The target is a bacterial transcriptional regulator of the MarR family, shown here in a sequence that may be one domain of it: MPKDDDILLDLNQFFPYQLSILAQQVTEFIAKIYEKHGLTRTDWRVLAAVGFHGEISARDICKFTRLEKMPVSRAIAKLIRAGLLLQHPGSLDRRTNVLNLTSEGAKVHQHIIPLVKAQEERLLEGLSTQEREQLKALTVKLGQQLEVATK
The starting binder is a 93-residue miniprotein: GDLEVLEEELRELLEEADGMTDAELDEFDLALAIFIEINADDDPNFLENFPYARELAQVLEDFLRDNPEPGPEDEEEVLRKQREVRDKYAGRF

MarR-family proteins are known as DNA-binding regulators. The site addressed here is rich in positive charge. Its helices supply target residues A58, R59, C62, K69, M70, S73, R74, I76, A77, K78, I80 and R81; its strands supply Q87, H88, P89, N97 and L99; and a loop adds R94, R95 and T96. Greasy patches around M70, I76, A77 and I80 therefore lie among arginines and lysines.

The binder meets this surface mainly with its second helix. I34 and L30 rest on the greasy patch, F35 covers K69 and M70, and I38 reaches A58, R59, C62 and K69. Acidic residues ring this core: E16 pairs with target R74, D26 with R81, and D42 with R59 and K69. E37 hydrogen-bonds to Q87 and N97, while L64, on the fourth helix, touches Q87, P89 and N97.

The structures are models, and whether each change helps or hurts binding is likewise computed, not measured. Each candidate is compared with the template, the best design so far.

Candidate 1: position 41

The mutation is D to Q at position 41, on the second helix. It is predicted to bind about as well as the template, which is kept. D41 lies against target R59, and Q41 does the same. The aspartate's negative charge is lost beside an arginine, yet no salt bridge is modelled there in the first place, which may be why its loss costs so little.

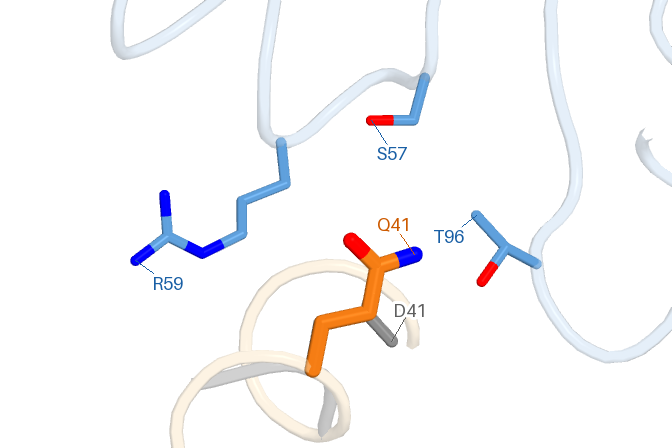
D to Q at position 41, with the old side chain gray, the new one orange and target residues S57, R59 and T96 blue. Throughout, dashed lines are the polar contacts of just the one model drawn; the discussion ignores those that don't recur across predictions.

Candidate 2: position 13

The mutation is L to M at position 13, on the first helix. The calculation finds it neutral, and the template stands. L13 packs against target M70, and M13 keeps that contact. Both side chains are nonpolar and similar in size, so the exchange probably leaves this edge of the interface much as it was.

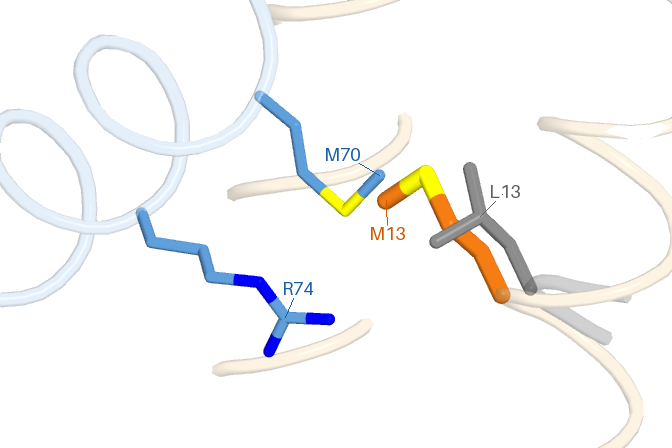
L to M at position 13, shown beside target residues M70 and R74.

Candidate 3: positions 16, 34, 35 and 60

Four mutations arrive together: E to W at position 16, I to L at 34, F to S at 35 and L to N at 60. The combination is predicted to bind more weakly, and the template is retained. W16 lies against target R74 but gives up the salt bridge E16 made. L34 keeps I34's contacts with S73, I76 and A77. S35 retains the backbone hydrogen bond to S73 but loses the phenylalanine's packing on K69 and M70, and N60 only grazes Q87 and N97. The lost aromatic surface at position 35 is a likely contributor, though the four effects cannot be separated.

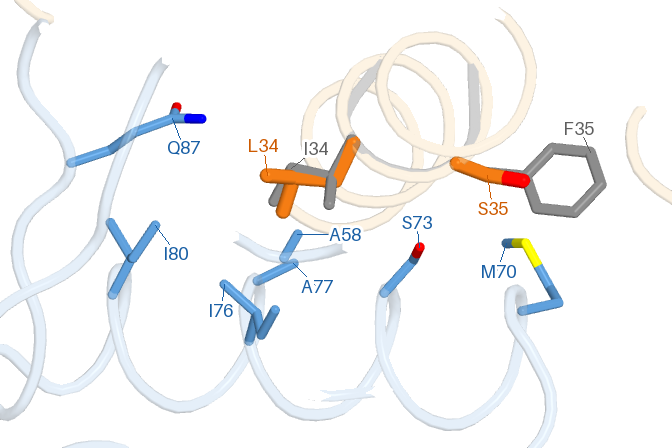
I to L at position 34 and F to S at position 35, against target residues A58, M70, S73, I76, A77, I80 and Q87.

Candidate 4: position 16

The mutation is E to Q at position 16. It is computed to be neither favorable nor unfavorable, so the template does not change. E16 forms a salt bridge with target R74; Q16 replaces it with a hydrogen bond. Retaining a polar partner for the arginine may be enough to offset the lost charge.

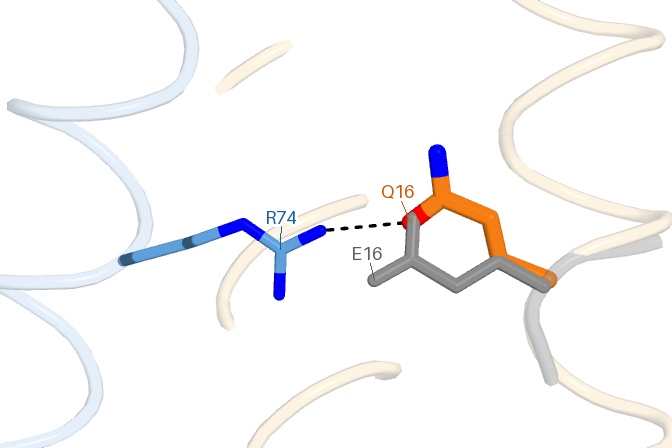
E to Q at position 16, facing target residue R74.

Candidate 5: positions 35 and 37

Two mutations are made on the second helix: F to R at position 35 and E to R at position 37. The pair is strongly disfavored by the calculation, and the template remains in place. In the template, F35 covers target K69 and M70, while E37 hydrogen-bonds to Q87 and N97. For the double mutant, the model settles on no trustworthy bound arrangement, so its new contacts cannot be read. Two added positive charges facing an already basic surface offer a reasonable explanation, but the share of each is unknown.

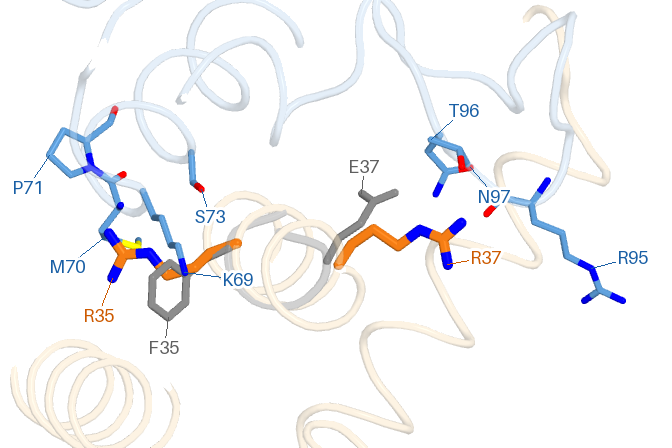
F to R at position 35 and E to R at position 37, laid onto the earlier design's arrangement near target residues K69, M70, P71, S73, R95, T96 and N97.

Candidate 6: position 76

The mutation is E to R at position 76, on the fifth helix. It is predicted to bind more tightly, and it becomes the new template. Neither E76 nor R76 makes a steady contact with the target, so the interface does not explain the gain. An effect within the binder itself is possible, but the contacts cannot confirm it.

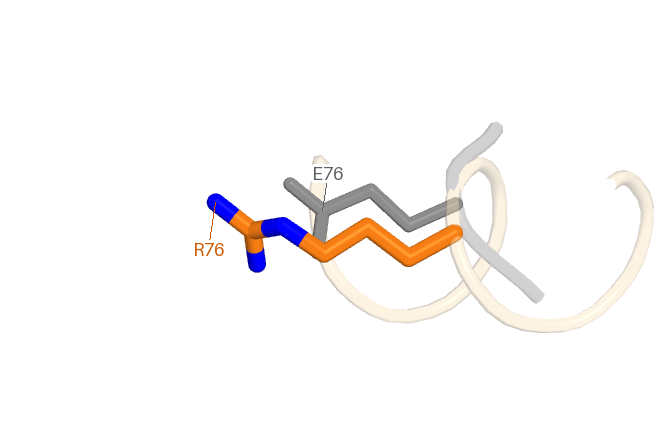
E to R at position 76, with no target residue close enough to be drawn.

Candidate 7: positions 38 and 60

Two mutations are combined: I to T at position 38 and L to V at position 60. Together they are predicted to leave binding about the same, and the template carries on unchanged. I38 packs against target A58, R59, C62 and K69; the smaller T38 keeps only R59 and K69. V60 loses the slight contact L60 had with Q87 and N97. Nearby, N39 exchanges its hydrogen bond to K69 for packing, D42 adds packing on K69, and L64 lets go of Q87 and N97. The new packing on K69 may partly compensate for these losses.

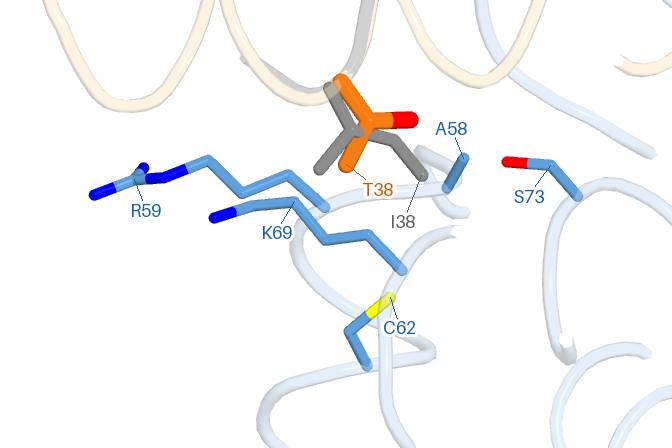
I to T at position 38, near target residues A58, R59, C62, K69 and S73.

Candidate 8: position 75

The mutation is E to F at position 75, on the fifth helix. This candidate is disfavored by the calculation, and the template is kept. E75 has no steady target contact in the template, whereas F75 packs on I80. At the same time, L64 loses its packing on P89. The new greasy contact apparently does not repay what is disturbed elsewhere, although the contacts alone do not settle the matter.

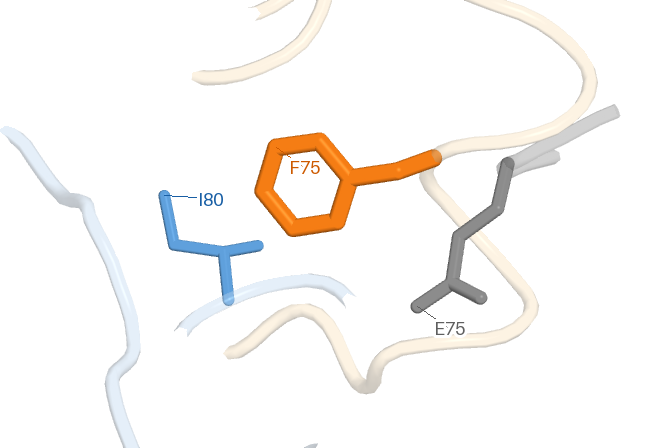
E to F at position 75, beside target residue I80.

Candidate 9: position 37

The mutation is E to S at position 37. Predicted binding is essentially unchanged, and the template holds. E37 hydrogen-bonds to target Q87 and N97 and packs on N97; the much shorter S37 only brushes N97. That so much contact can go at little computed cost suggests these polar interactions contribute modestly.

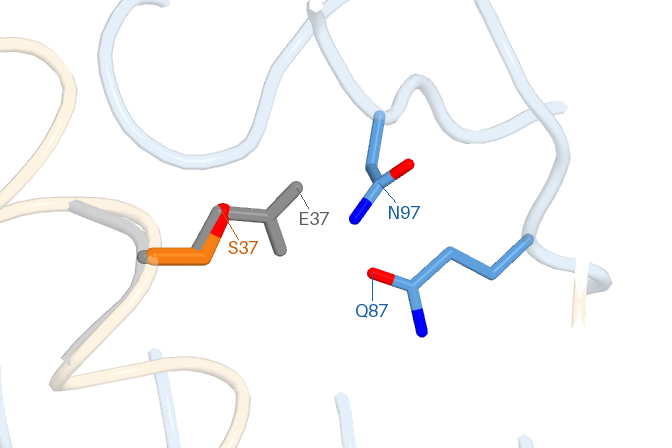
E to S at position 37, with target residues Q87 and N97.

Candidate 10: position 16

E to Q at position 16 returns, now on the template that carries R76. Again it is predicted to bind about as well as the template, which stays. The salt bridge to target R74 becomes a hydrogen bond, as before, and F28 now packs on R74 too. The result agrees with the earlier test: this arginine seems content with a neutral polar partner here.

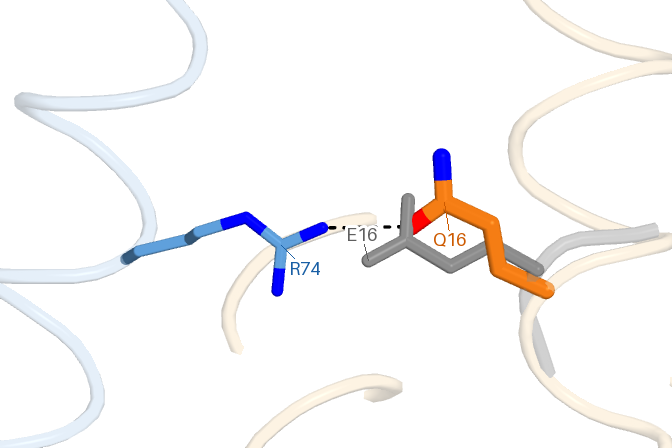
E to Q at position 16 on the R76 background, facing target residue R74.

Candidate 11: positions 27, 34, 35 and 64

Four mutations are introduced at once: E to N at position 27, I to K at 34, F to L at 35 and L to Y at 64. The set is computed to be strongly unfavorable, and the template is unaffected. N27 leaves A77 and K78 and instead packs on and hydrogen-bonds to R81. K34 still packs on S73 and I76 and gains a hydrogen bond to Q87, but loses A77. L35 keeps F35's contacts with K69 and M70 and its backbone hydrogen bond to S73. Y64 exchanges packing on Q87, P89 and N97 for a hydrogen bond to Q87, while E37 loses its hydrogen bond to Q87 and its packing on N97. A charged lysine in the greasy center is a plausible liability, but no single mutation can be blamed.

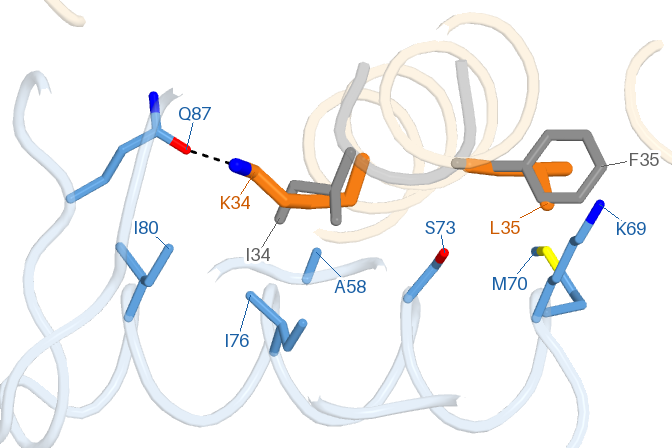
I to K at position 34 and F to L at position 35, among target residues A58, K69, M70, S73, I76, I80 and Q87.

Candidate 12: position 60

The mutation is L to F at position 60, on the fourth helix. The calculation sees no meaningful difference, and the template continues. L60 only grazes target Q87 and N97, while F60 packs properly on Q87. The larger ring gains surface at the rim, but apparently too little to shift the prediction.

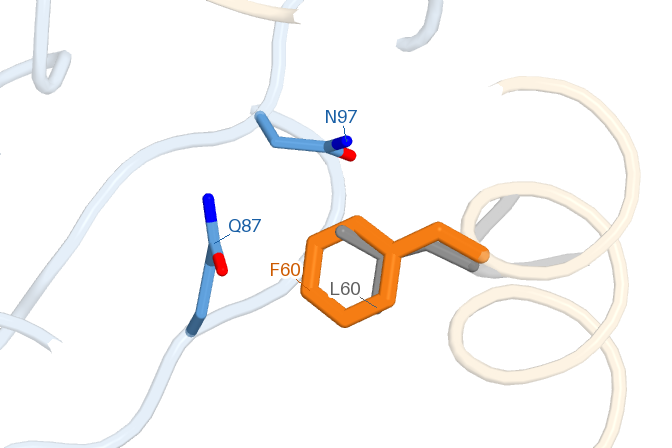
L to F at position 60, near target residues Q87 and N97.

Candidate 13: positions 9, 25, 48 and 50

Four mutations come together: E to A at position 9, L to Q at 25, E to A at 48 and F to N at 50. The group is favored by the calculation and becomes the new template. None of the four original residues steadily touches the target; afterwards only A9 does, lightly, at M70. Around them, D2 gains a salt bridge with K69, V5 packs on M70 and F28 packs on R74, while L13 loses M70 and E16 loses its salt bridge with R74. The gain may reflect this resettling of the first helix, but which mutations drive it is unresolved.

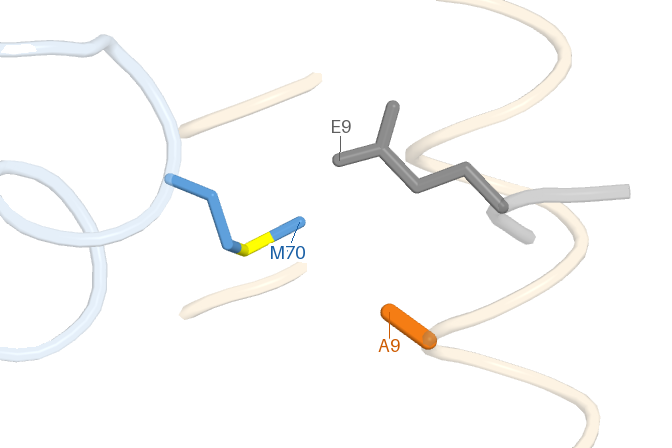
E to A at position 9, with the old binder laid onto the new arrangement near target residue M70.

Candidate 14: positions 16 and 25

Two mutations are paired: E to S at position 16 and Q to R at position 25. The pair is predicted to bind more weakly, so the template is not replaced. Neither position steadily contacts the target before or after. The changes appear around target R81: E27 gains a salt bridge with it, while D26 loses its own and L30 loses its packing there. This exchange may be a net loss, though the two mutations cannot be told apart.

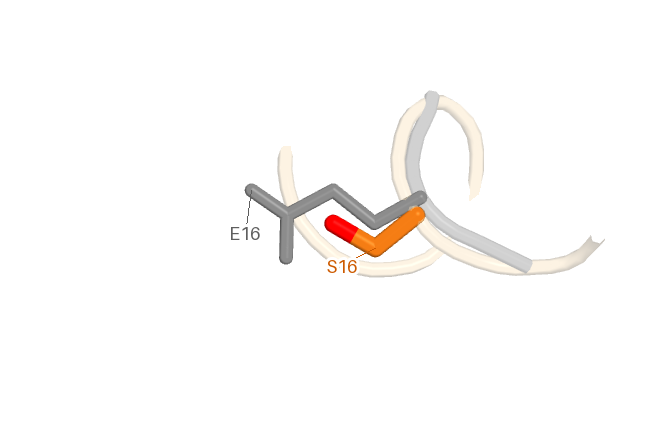
E to S at position 16, with no target residue close enough to be drawn.

Candidate 15: position 29

The mutation is D to M at position 29, on the second helix. It is computed to be unfavorable, and the template persists. Neither D29 nor M29 makes a steady target contact, and no neighboring contact changes notably. The interface therefore gives no explanation for the result.

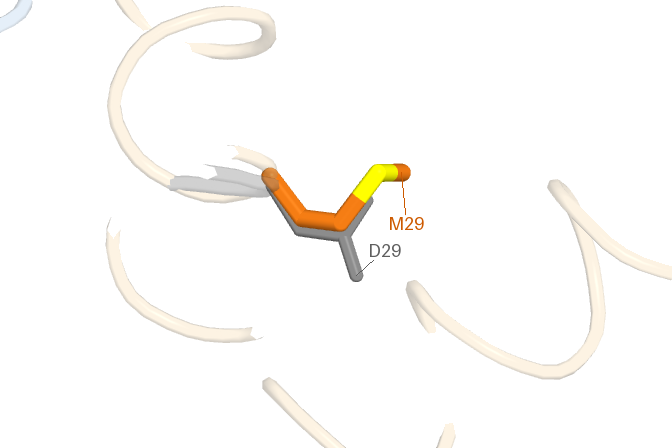
D to M at position 29, with no target residue close enough to be drawn.

Candidate 16: positions 34 and 92

Two mutations are made: I to F at position 34 and R to Q at position 92. The candidate is predicted to bind more tightly and becomes the new template. I34 packs on target S73, I76 and A77; F34 gives up A77 but reaches A58, I80, Q87 and L99 while keeping S73 and I76. L60 now packs on N97, F63 on Q87 and L64 on R95, whereas E37 loses its hydrogen bond to Q87 and L64 its packing on Q87. Position 92 touches nothing on the target. The broader greasy contact of F34 is the likelier source of the gain, but the pair was not split.

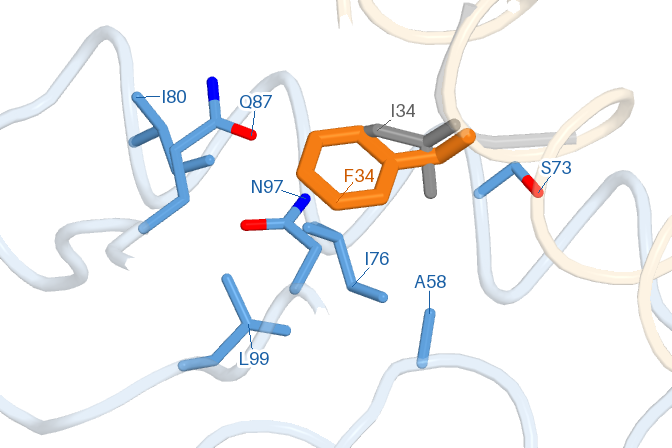
I to F at position 34, among target residues A58, S73, I76, I80, Q87, N97 and L99.

Candidate 17: position 37

The mutation is E to D at position 37. It is predicted to match the template, which is retained. E37 hydrogen-bonds to and packs on target N97; the shorter D37 merely brushes it. As with serine, losing most of this contact changes little in the calculation, consistent with a minor role for the side chain.

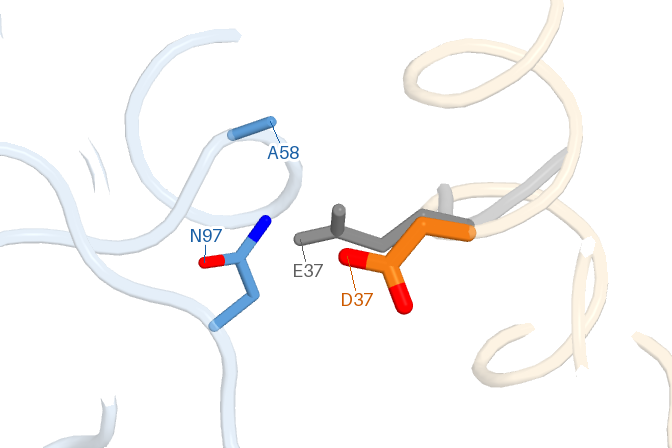
E to D at position 37, near target residues A58 and N97.

Candidate 18: position 28

The mutation is F to E at position 28, on the second helix. The calculation rates it level with the template, so F28 stays. F28 packs on target R74, while E28 forms a salt bridge with it. Contact with an aromatic ring and pairing with a negative charge may be roughly equivalent ways to meet this arginine.

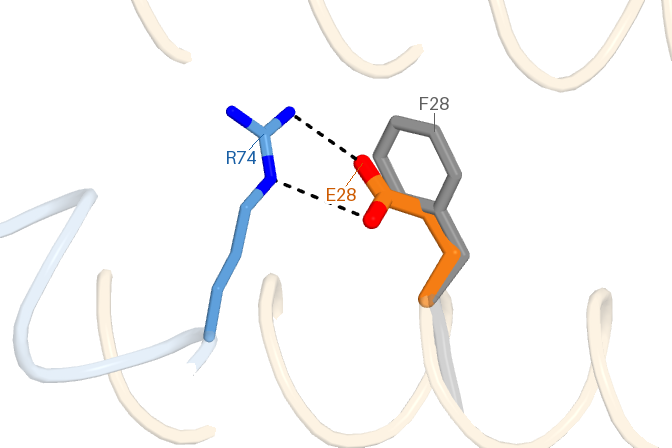
F to E at position 28, facing target residue R74.

The overall best

The best design is the template carrying A9, Q25, F34, A48, N50, R76 and Q92. It is predicted to bind far more tightly than the starting binder, and its modelled interface is confident: GDLEVLEEALRELLEEADGMTDAEQDEFDLALAFFIEINADDDPNFLANNPYARELAQVLEDFLRDNPEPGPEDEREVLRKQREVRDKYAGQF

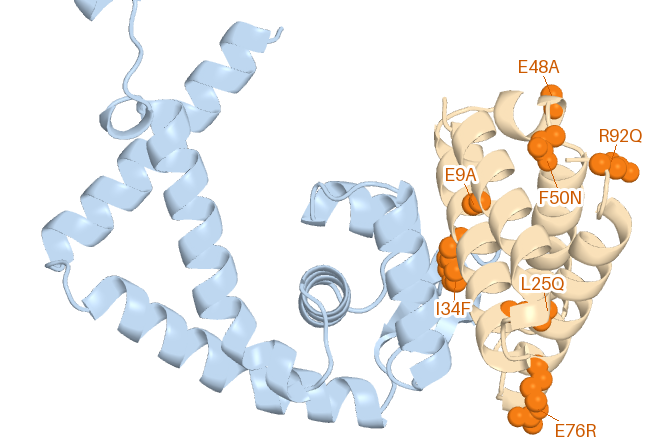
The whole final complex, with the target pale blue, the binder pale orange and the side chains that differ from the start shown as orange spheres.

What this target wants from a binder

The predictions favor a second helix that presents a greasy face edged with acid. At position 34, a large nonpolar side chain looks best: phenylalanine spans A58, I76, I80 and L99 in the favored pair, while lysine appears only in a strongly disfavored set. Position 35 most safely stays phenylalanine, over K69 and M70; serine, arginine and leucine there all belong to losing combinations, though none was tested alone. Position 38 is more forgiving, since threonine is tolerated alongside a change at position 60.

Around this core, the target's basic residues suit acidic partners: in the final model, D2 meets K69, D26 meets R81, and D42 meets R59 and K69. These three were never mutated, so their individual worth is untested. R74 is flexible, accepting glutamate or glutamine from position 16 in the earlier templates, and phenylalanine or glutamate from position 28 in the final one. Positions 13, 37 and 41 tolerate the modest changes tried alone, and so does position 60 with phenylalanine.

The predictions advise against placing arginines at 35 and 37 together, and against assuming that added contact means added affinity, as F75 shows. Residues away from the interface also deserve attention: R76 is favored and M29 disfavored, each tested alone and neither touching the target.